# Tuning an antibody Fv against a Chloroflexota nucleotidyltransferase domain protein

The target was a polymerase beta nucleotidyltransferase domain-containing protein from Chloroflexota.

Target sequence: MLENFADFPSAEQLEPLARKFGLRLIVLFGSTARGVMNRESDIDLGVLSEKPLSLVQRRRLWSALSAFFPADVDLTMLDHADPLVSYQVASEGVILFETIPFAWETWKSYAVRRYWDTHKFRESQSAYLTRRAEELRHVALE

Starting Fv, numbered sequentially along its heavy (H:) and light (L:) chains: VH: DVQLQESGPSLVKPSQTLSLTCSVTGDSVTSGGWSWIRKFPGNRLEYMGFVLFFGKPYYNPSLKSRISITRDTSKNQYYLDLNSVTTEDTATYYCANTSRHYWGQGTLVTVSA VL: DIVLTQSPATLSVTPGNSVSLSCRASQSIDSLLHWYQQKSHESPRLLIKYVNESLSGIPSRFSGSGSGTDFTLSINSVETEDFGMYFCQQVDEMPYTFGGGTKLEIK

A model of the two together, with the target as the first chain:
């Protein structure tokens, strides 16, 4: 529901486009969703589709969405977003359109859980790279 | 309840600019798209355009060189300006939010010398 | 622009009978089609959105069907209050064009 952004398109206005492209969600995120907006800021939109969109369909979707926004649209396909991007969207996103009630809440839960499931790997990799850098410094002094 | 009301002249001379106002009560002109649609003699309907985020317009390409749709958020109004009118612009003009299914009552504008 | 062709242009019917109004699109619009009613001296009224989704308060005698390029509005057991103009509108691509209308009148 678009309650915090009076100038953005309503769910009803986005509905024809969402039906045309088979979208389940259209989510605003990034600096605009955080309330840090100026006329030069890109509009970050995440979309979740029922079926994968071809490259042609994505370009057509981007073009159609751009008609509703004052700045360049930066389109993120949520079906293929990595866990970090998905978590960002879940954490700061403002829902503009959802096909059925609670589709957004359901997707957010998935994105958060997926982030936590992969979190240990990211911490282990960071610890390894830190230790490796320290090892290399020690070797160079020898 | 949401109400839309068109106002402006009922008679405009050819080559002049047709200017109409839509006054909105019960909702904000900043929420969603606000449209102009006209109905010609003979019952043909034409979607003219709308205004959206930060007042960004969409115009029917058939009108894009002549049409301007703007808004004033402080008065909760939006406007139609149609330049260089001819007798073929004679129509009933409606303001509307078609996404939320609201229509004004319409105002007939006749273009004649 | 997507052209919508409505037929017949005029449809005369005795109240109590059922009718079907046709709308044909110049290209596939999937199910992105709306139906409006406009009675004399009134603004257009949305009856059915997306082919077959009736608005709240619309009598059940109105129903819609079709997909792609061929669409139908059906009125089961026409009542005297149903006479007027009927328009289809596509919402597949802007500008959201309308059909030429079908006039429903008393026979």

All structures and binding changes here were computed predictions, not measurements.

## Around the target helix from Glu12 to Lys20

Round 1 tried L:p.Tyr50Asp + L:p.Glu93Gln, and the predicted affinity trailed far behind that of the starting design. L:Tyr50, in CDR-L2, had rested against target Glu15, Pro16 and Arg19, while L:Glu93 in CDR-L3 only grazed target Lys20. The variant could not be placed reliably. Trading a broad ring for a short acid near target Glu15 was one plausible cause.

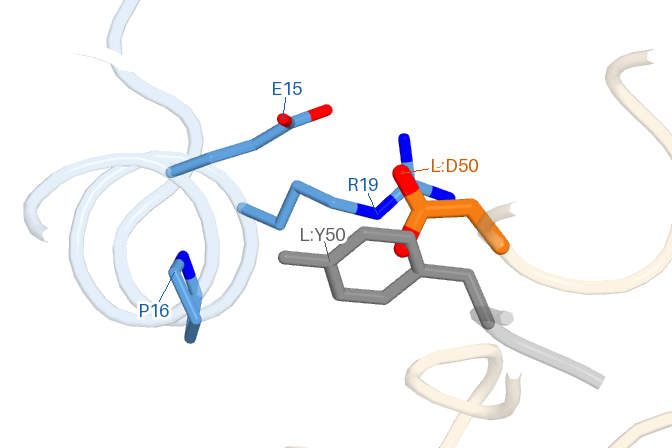
L:p.Tyr50Asp beside target Glu15, Pro16 and Arg19, with the old side chain gray, the new one orange and the target residues blue. Dashes in these pictures mark polar contacts in a single prediction; the text goes by what most predictions agree on, which may be fewer bonds.

In round 2, the H:p.Gly32Val + L:p.Tyr50Glu variant seemed, as modelled, to bind far less strongly than the start. H:Gly32 in CDR-H1 had lightly touched target Phe8, Ser10 and Gln13. No dependable complex emerged. Valine may have crowded that spot, and glutamate, though longer than aspartate, still offered no aromatic face at L:50.

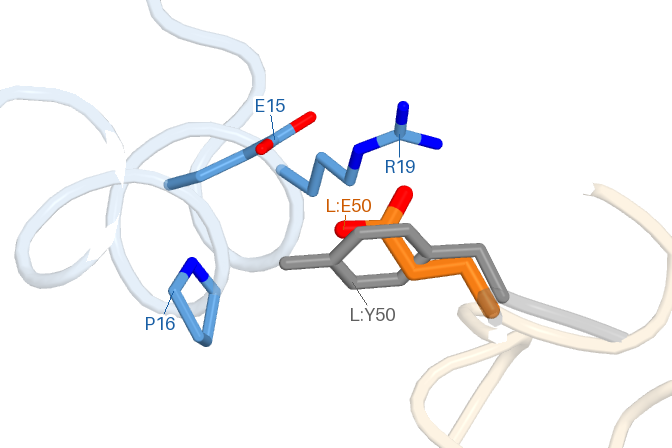
L:p.Tyr50Glu overlaid on the earlier pose, with target Glu15, Pro16 and Arg19.

When round 3 introduced H:p.Leu52Pro + H:p.Ser99Ala, predicted binding declined sharply. H:Leu52 in CDR-H2 had made a hydrophobic contact with target Phe68, and H:Ser99 in CDR-H3 had sat against target Glu12 and Gln13. The new contacts were too uncertain to read. Proline restricts the backbone and could have distorted CDR-H2, but this round did not separate the two changes.

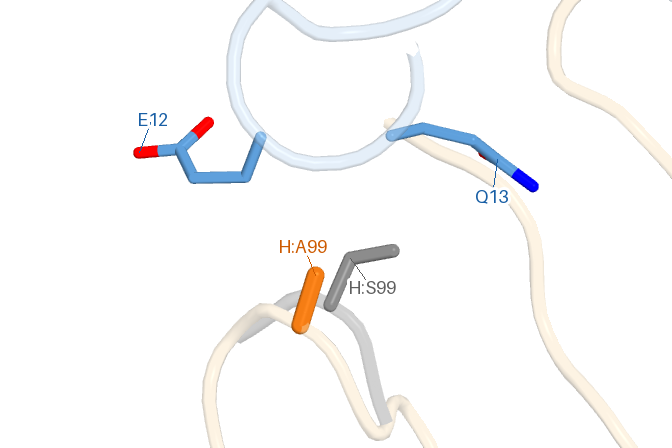
H:p.Ser99Ala overlaid on the earlier pose, with target Glu12 and Gln13.

In round 4, H:p.Thr30Phe + L:p.Val91Phe greatly reduced predicted binding. H:Thr30 in CDR-H1 had skimmed target Ala6 and Asp7, and L:Val91 in CDR-L3 had fitted against target Pro16. The variant found no convincing position, perhaps because one or both sites lacked room for a phenyl ring.

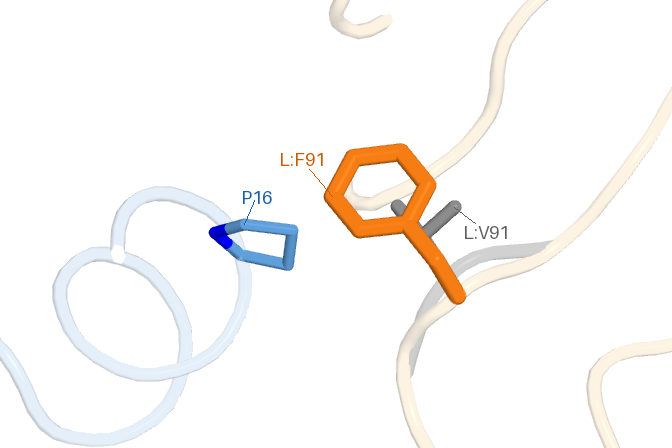
L:p.Val91Phe overlaid on the earlier pose, with target Pro16.

H:p.Phe50Tyr + L:p.Glu53Ser, in round 5, severely weakened computed binding. The first change added a hydroxyl to a CDR-H2 ring that had brushed target Gln13 and Phe68. The second removed the CDR-L2 acid that had formed a salt bridge with target Arg19. Losing that charge pair was a reasonable explanation, though there was no trustworthy structure to check it against.

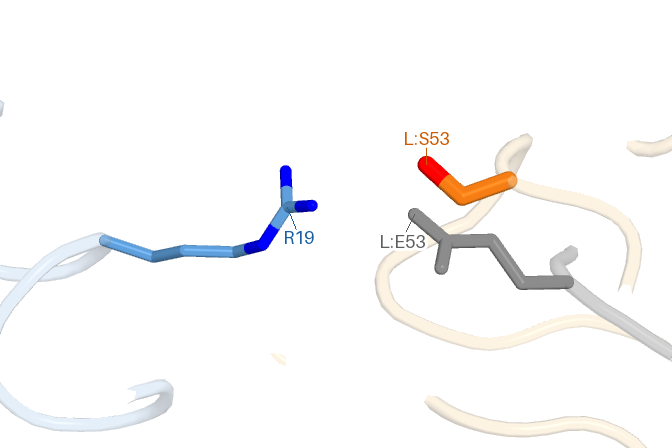
L:p.Glu53Ser beside target Arg19.

## CDR-H2 and the light-chain loops

Round 6 tried H:p.Phe53Val + L:p.Tyr96Lys, whose predicted affinity trailed that of the start, still the best design so far. H:Val53 kept the phenylalanine's contacts with target Asp7 and Phe8 and added Pro9. In CDR-L3, L:Tyr96 had just reached target Pro16, whereas lysine made no consistent contact. L:Asp92 also lost its backbone hydrogen bond to target Lys20, suggesting that this loop had been disturbed.

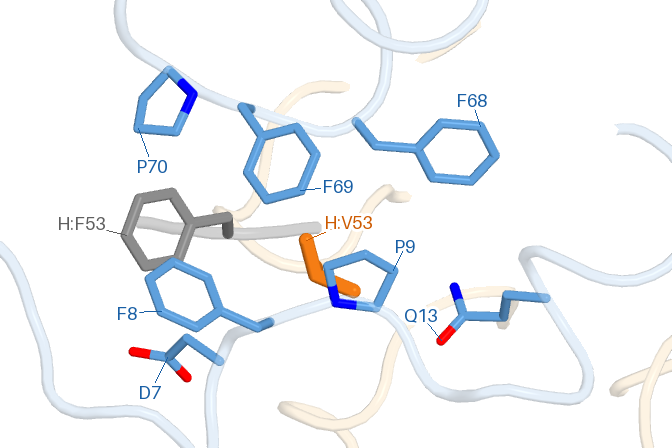
H:p.Phe53Val among target Asp7, Phe8, Pro9 and Phe68 to Pro70.

The H:p.Lys56Val + L:p.Glu53Ser variant of round 7 appeared in the prediction to bind much less strongly than the start. H:Lys56 had hydrogen-bonded to the backbone of target Ser66 and Phe69, which a valine side chain cannot do, and the salt bridge to target Arg19 was removed again. The binding geometry became uncertain, possibly because both chains gave up a polar anchor.

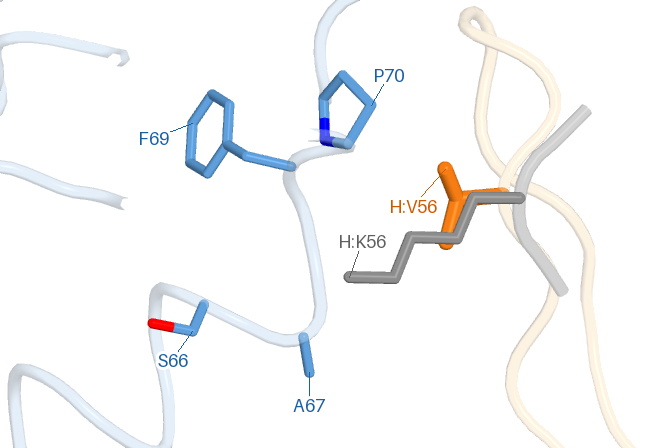
H:p.Lys56Val overlaid on the earlier pose, with target Ser66, Ala67, Phe69 and Pro70.

In round 8, H:p.Phe54Arg + H:p.Ser99Ala boosted predicted binding, and both changes were carried forward. H:Phe54 had leaned on target Pro70. Arginine instead lay against target Asp7 and made a backbone hydrogen bond to it, and its positive charge may have suited that acidic neighbor. H:Ala99 kept serine's contacts with target Glu12 and Gln13, so the hydroxyl looked dispensable. That also made proline the likelier problem in round 3.

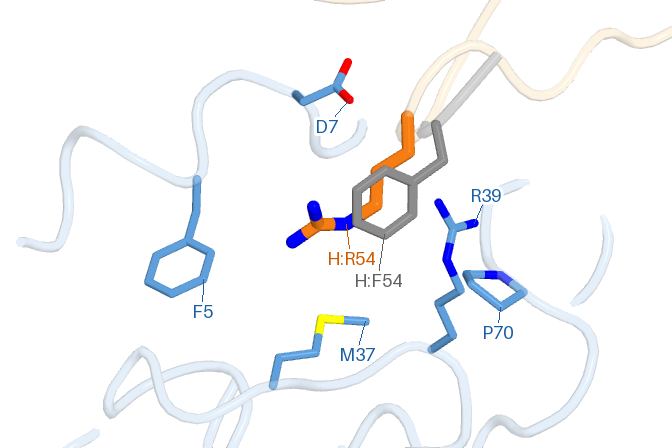
H:p.Phe54Arg with target Phe5, Asp7, Met37, Arg39 and Pro70.

When round 9 put L:p.Glu53Ile + L:p.Tyr96Ser into this new best design so far, modelled binding fell steeply. Isoleucine could not replace the salt bridge to target Arg19, and serine removed a ring that had lightly touched target Pro16 and Phe68. Either loss could explain why no reliable complex was found.

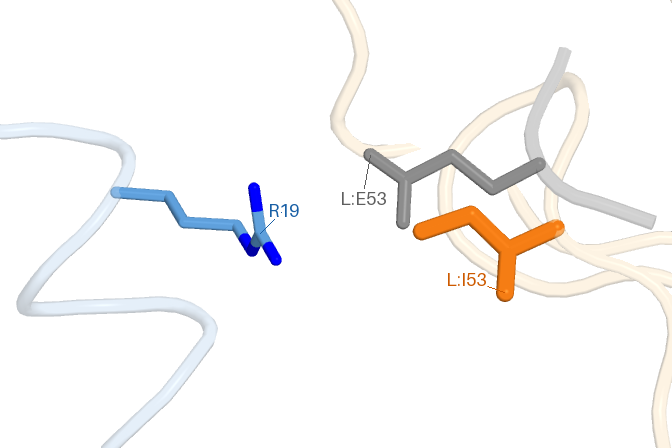
L:p.Glu53Ile beside target Arg19.

## Around target Ala6 and Asp7

H:p.Ser31Asn + H:p.Leu52Ala, in round 10, greatly weakened predicted binding relative to the round 8 design. H:Ser31 in CDR-H1 had made only glancing contact with target Ala6, while H:Leu52 had pressed against target Phe68. The variant's placement was unresolved, but alanine may have been too short to cover that ring.

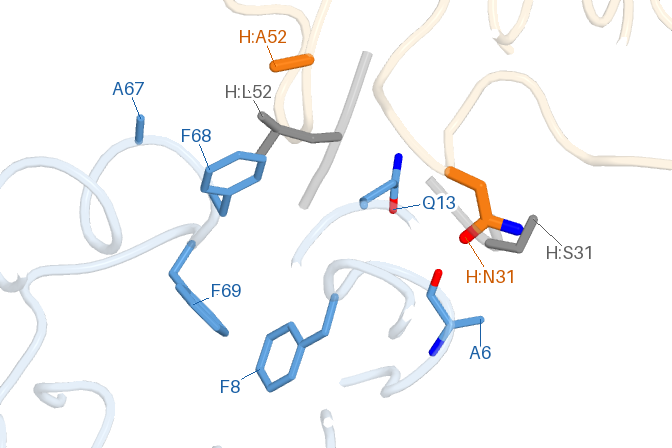
H:p.Ser31Asn + H:p.Leu52Ala with target residues including Ala6, Phe8, Gln13 and Phe68.

Round 11 tried H:p.Arg54Lys + L:p.Tyr96Phe, and the expected affinity fell far short of the best design so far. Lysine stayed against target Asp7 but lost the backbone hydrogen bond. L:Phe96 did not sustain tyrosine's faint contacts, and nearby L:Met94 came away from target Phe68. Keeping charge and aromaticity was evidently not enough, so arginine's guanidinium, tyrosine's hydroxyl or both may have helped position the loops.

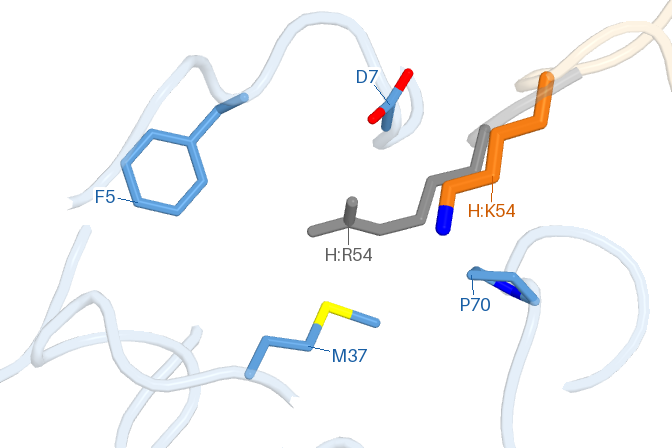
H:p.Arg54Lys with target Phe5, Asp7, Met37 and Pro70.

In round 12, the H:p.Thr30Asn + L:p.Tyr50Lys variant seemed, as computed, to bind far more weakly than the best design so far. In that design, H:Thr30 shared a backbone-to-backbone hydrogen bond with target Asp7, and L:Tyr50 still covered target Glu15, Pro16 and Arg19. The variant gave no credible arrangement. Both charges at L:50 had now accompanied large losses, hinting that the ring was what mattered.

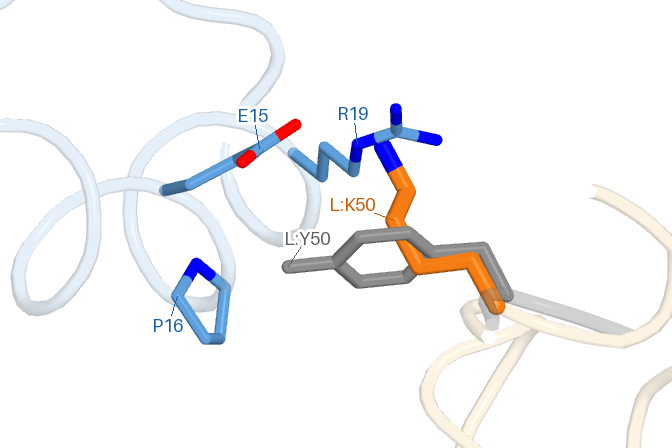
L:p.Tyr50Lys overlaid on the earlier pose, with target Glu15, Pro16 and Arg19.

## The target's Pro9 and Phe68 patch and its rim

When round 13 introduced H:p.Phe53Trp + L:p.Tyr96Trp, predicted binding declined. H:Phe53 had contacted target Asp7, Phe8, Phe69 and Pro70. Tryptophan kept these, added target Pro9 and Ile43, and hydrogen-bonded to the Asp7 backbone, while H:Lys56 regained its bond to the backbone of target Ser66. L:Trp96 lost tyrosine's light touch on target Pro16 and Phe68. With so much gained, the contacts did not explain the decline.

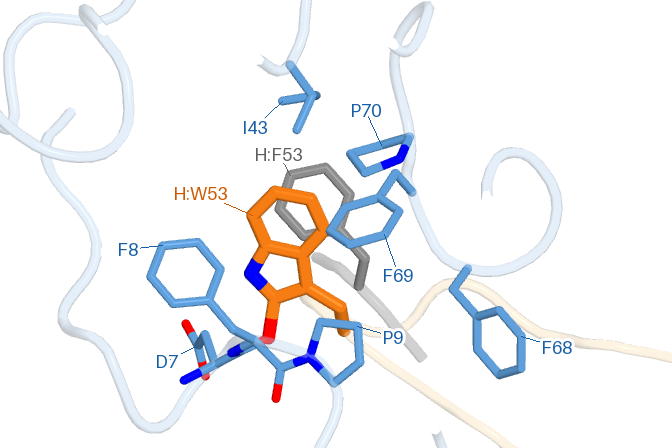
H:p.Phe53Trp among target Asp7, Phe8, Pro9, Ile43 and Phe68 to Pro70.

In round 14, H:p.Leu52Val + L:p.Met94Leu boosted modelled binding over the round 8 design, and both changes were kept. H:Val52 retained target Phe68 and also reached Pro9. L:Leu94 took over methionine's contact with the same Phe68, and L:Leu32 in CDR-L1 gained contact with target Arg19. Less flexible hydrophobic side chains may have fitted this patch more snugly, though neither change was tested alone.

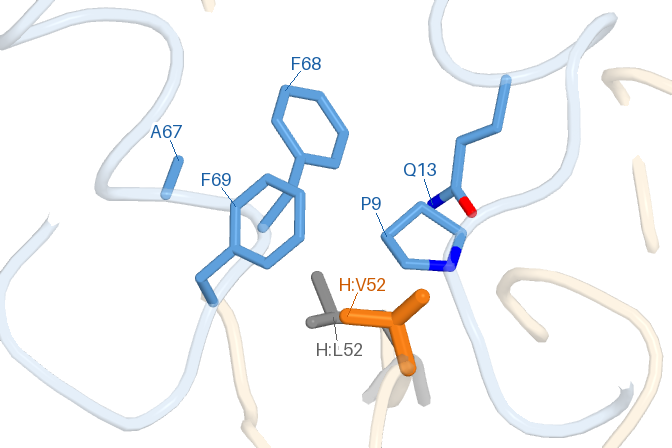
H:p.Leu52Val with target Pro9, Gln13, Ala67, Phe68 and Phe69.

H:p.Tyr58Asn + H:p.Arg100Lys, in round 15, had essentially no effect on predicted binding and was not kept. H:Tyr58 in CDR-H2 had no persistent target contact, and asparagine only grazed target Ala67. In CDR-H3, the salt bridge from H:Arg100 to target Glu12 gave way to faint contacts with Ser10 and Glu12. L:Leu32 also lost target Arg19. Neither lost contact therefore appeared essential in this setting.

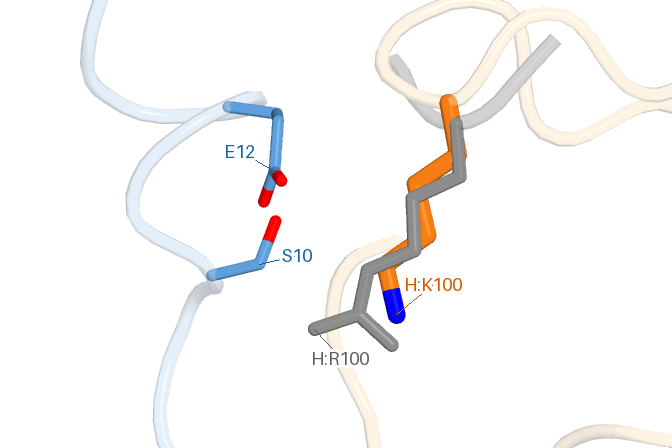
H:p.Arg100Lys beside target Ser10 and Glu12.

## The whole interface

The best design overall came from round 14 and carried H:p.Leu52Val + H:p.Phe54Arg + H:p.Ser99Ala + L:p.Met94Leu. Its interface was modelled with confidence, and it was predicted to bind better than the start.

Final sequence: VH: DVQLQESGPSLVKPSQTLSLTCSVTGDSVTSGGWSWIRKFPGNRLEYMGFVVFRGKPYYNPSLKSRISITRDTSKNQYYLDLNSVTTEDTATYYCANTARHYWGQGTLVTVSA VL: DIVLTQSPATLSVTPGNSVSLSCRASQSIDSLLHWYQQKSHESPRLLIKYVNESLSGIPSRFSGSGSGTDFTLSINSVETEDFGMYFCQQVDELPYTFGGGTKLEIK

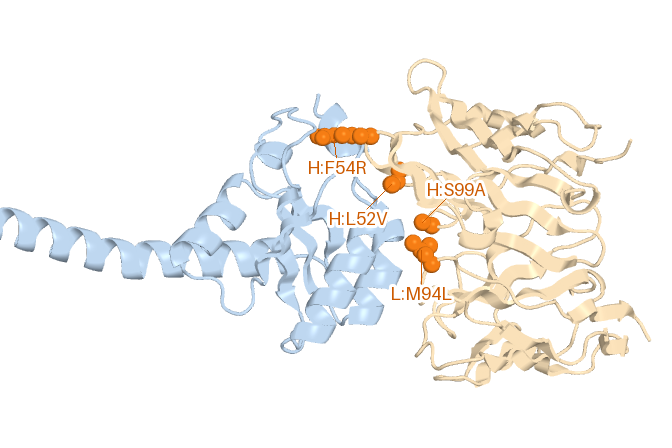
The final complex, with the target pale blue, the binder pale orange and the side chains that differ from the start as orange spheres.

Because the changes came in pairs, preferences at single positions were inferences. On the heavy chain, the predictions favored a medium-sized aliphatic residue at H:52 against target Pro9 and Phe68, with phenylalanine at H:53 across the adjoining hydrophobic patch. Around these they favored arginine at H:54 by target Asp7, lysine at H:56 to reach the target backbone, and a small residue at H:99. The backbone bond from H:Gly33 to target Gln13 and the salt bridge from H:Arg71 to target Asp7 appeared in both the starting and final designs but went untested.

On the light chain, the predictions favored tyrosine at L:50 along the target helix, an acid at L:53 for target Arg19, compact valine at L:91 on target Pro16, and leucine at L:94 on target Phe68. L:Asp92, never varied, paired with target Lys20.

The predictions argued against a charge at L:50, proline or alanine at H:52, and added bulk at H:30, H:32 or L:91. They also favored leaving L:Tyr96 alone: it hardly touched the target, yet every variant that replaced it fared worse.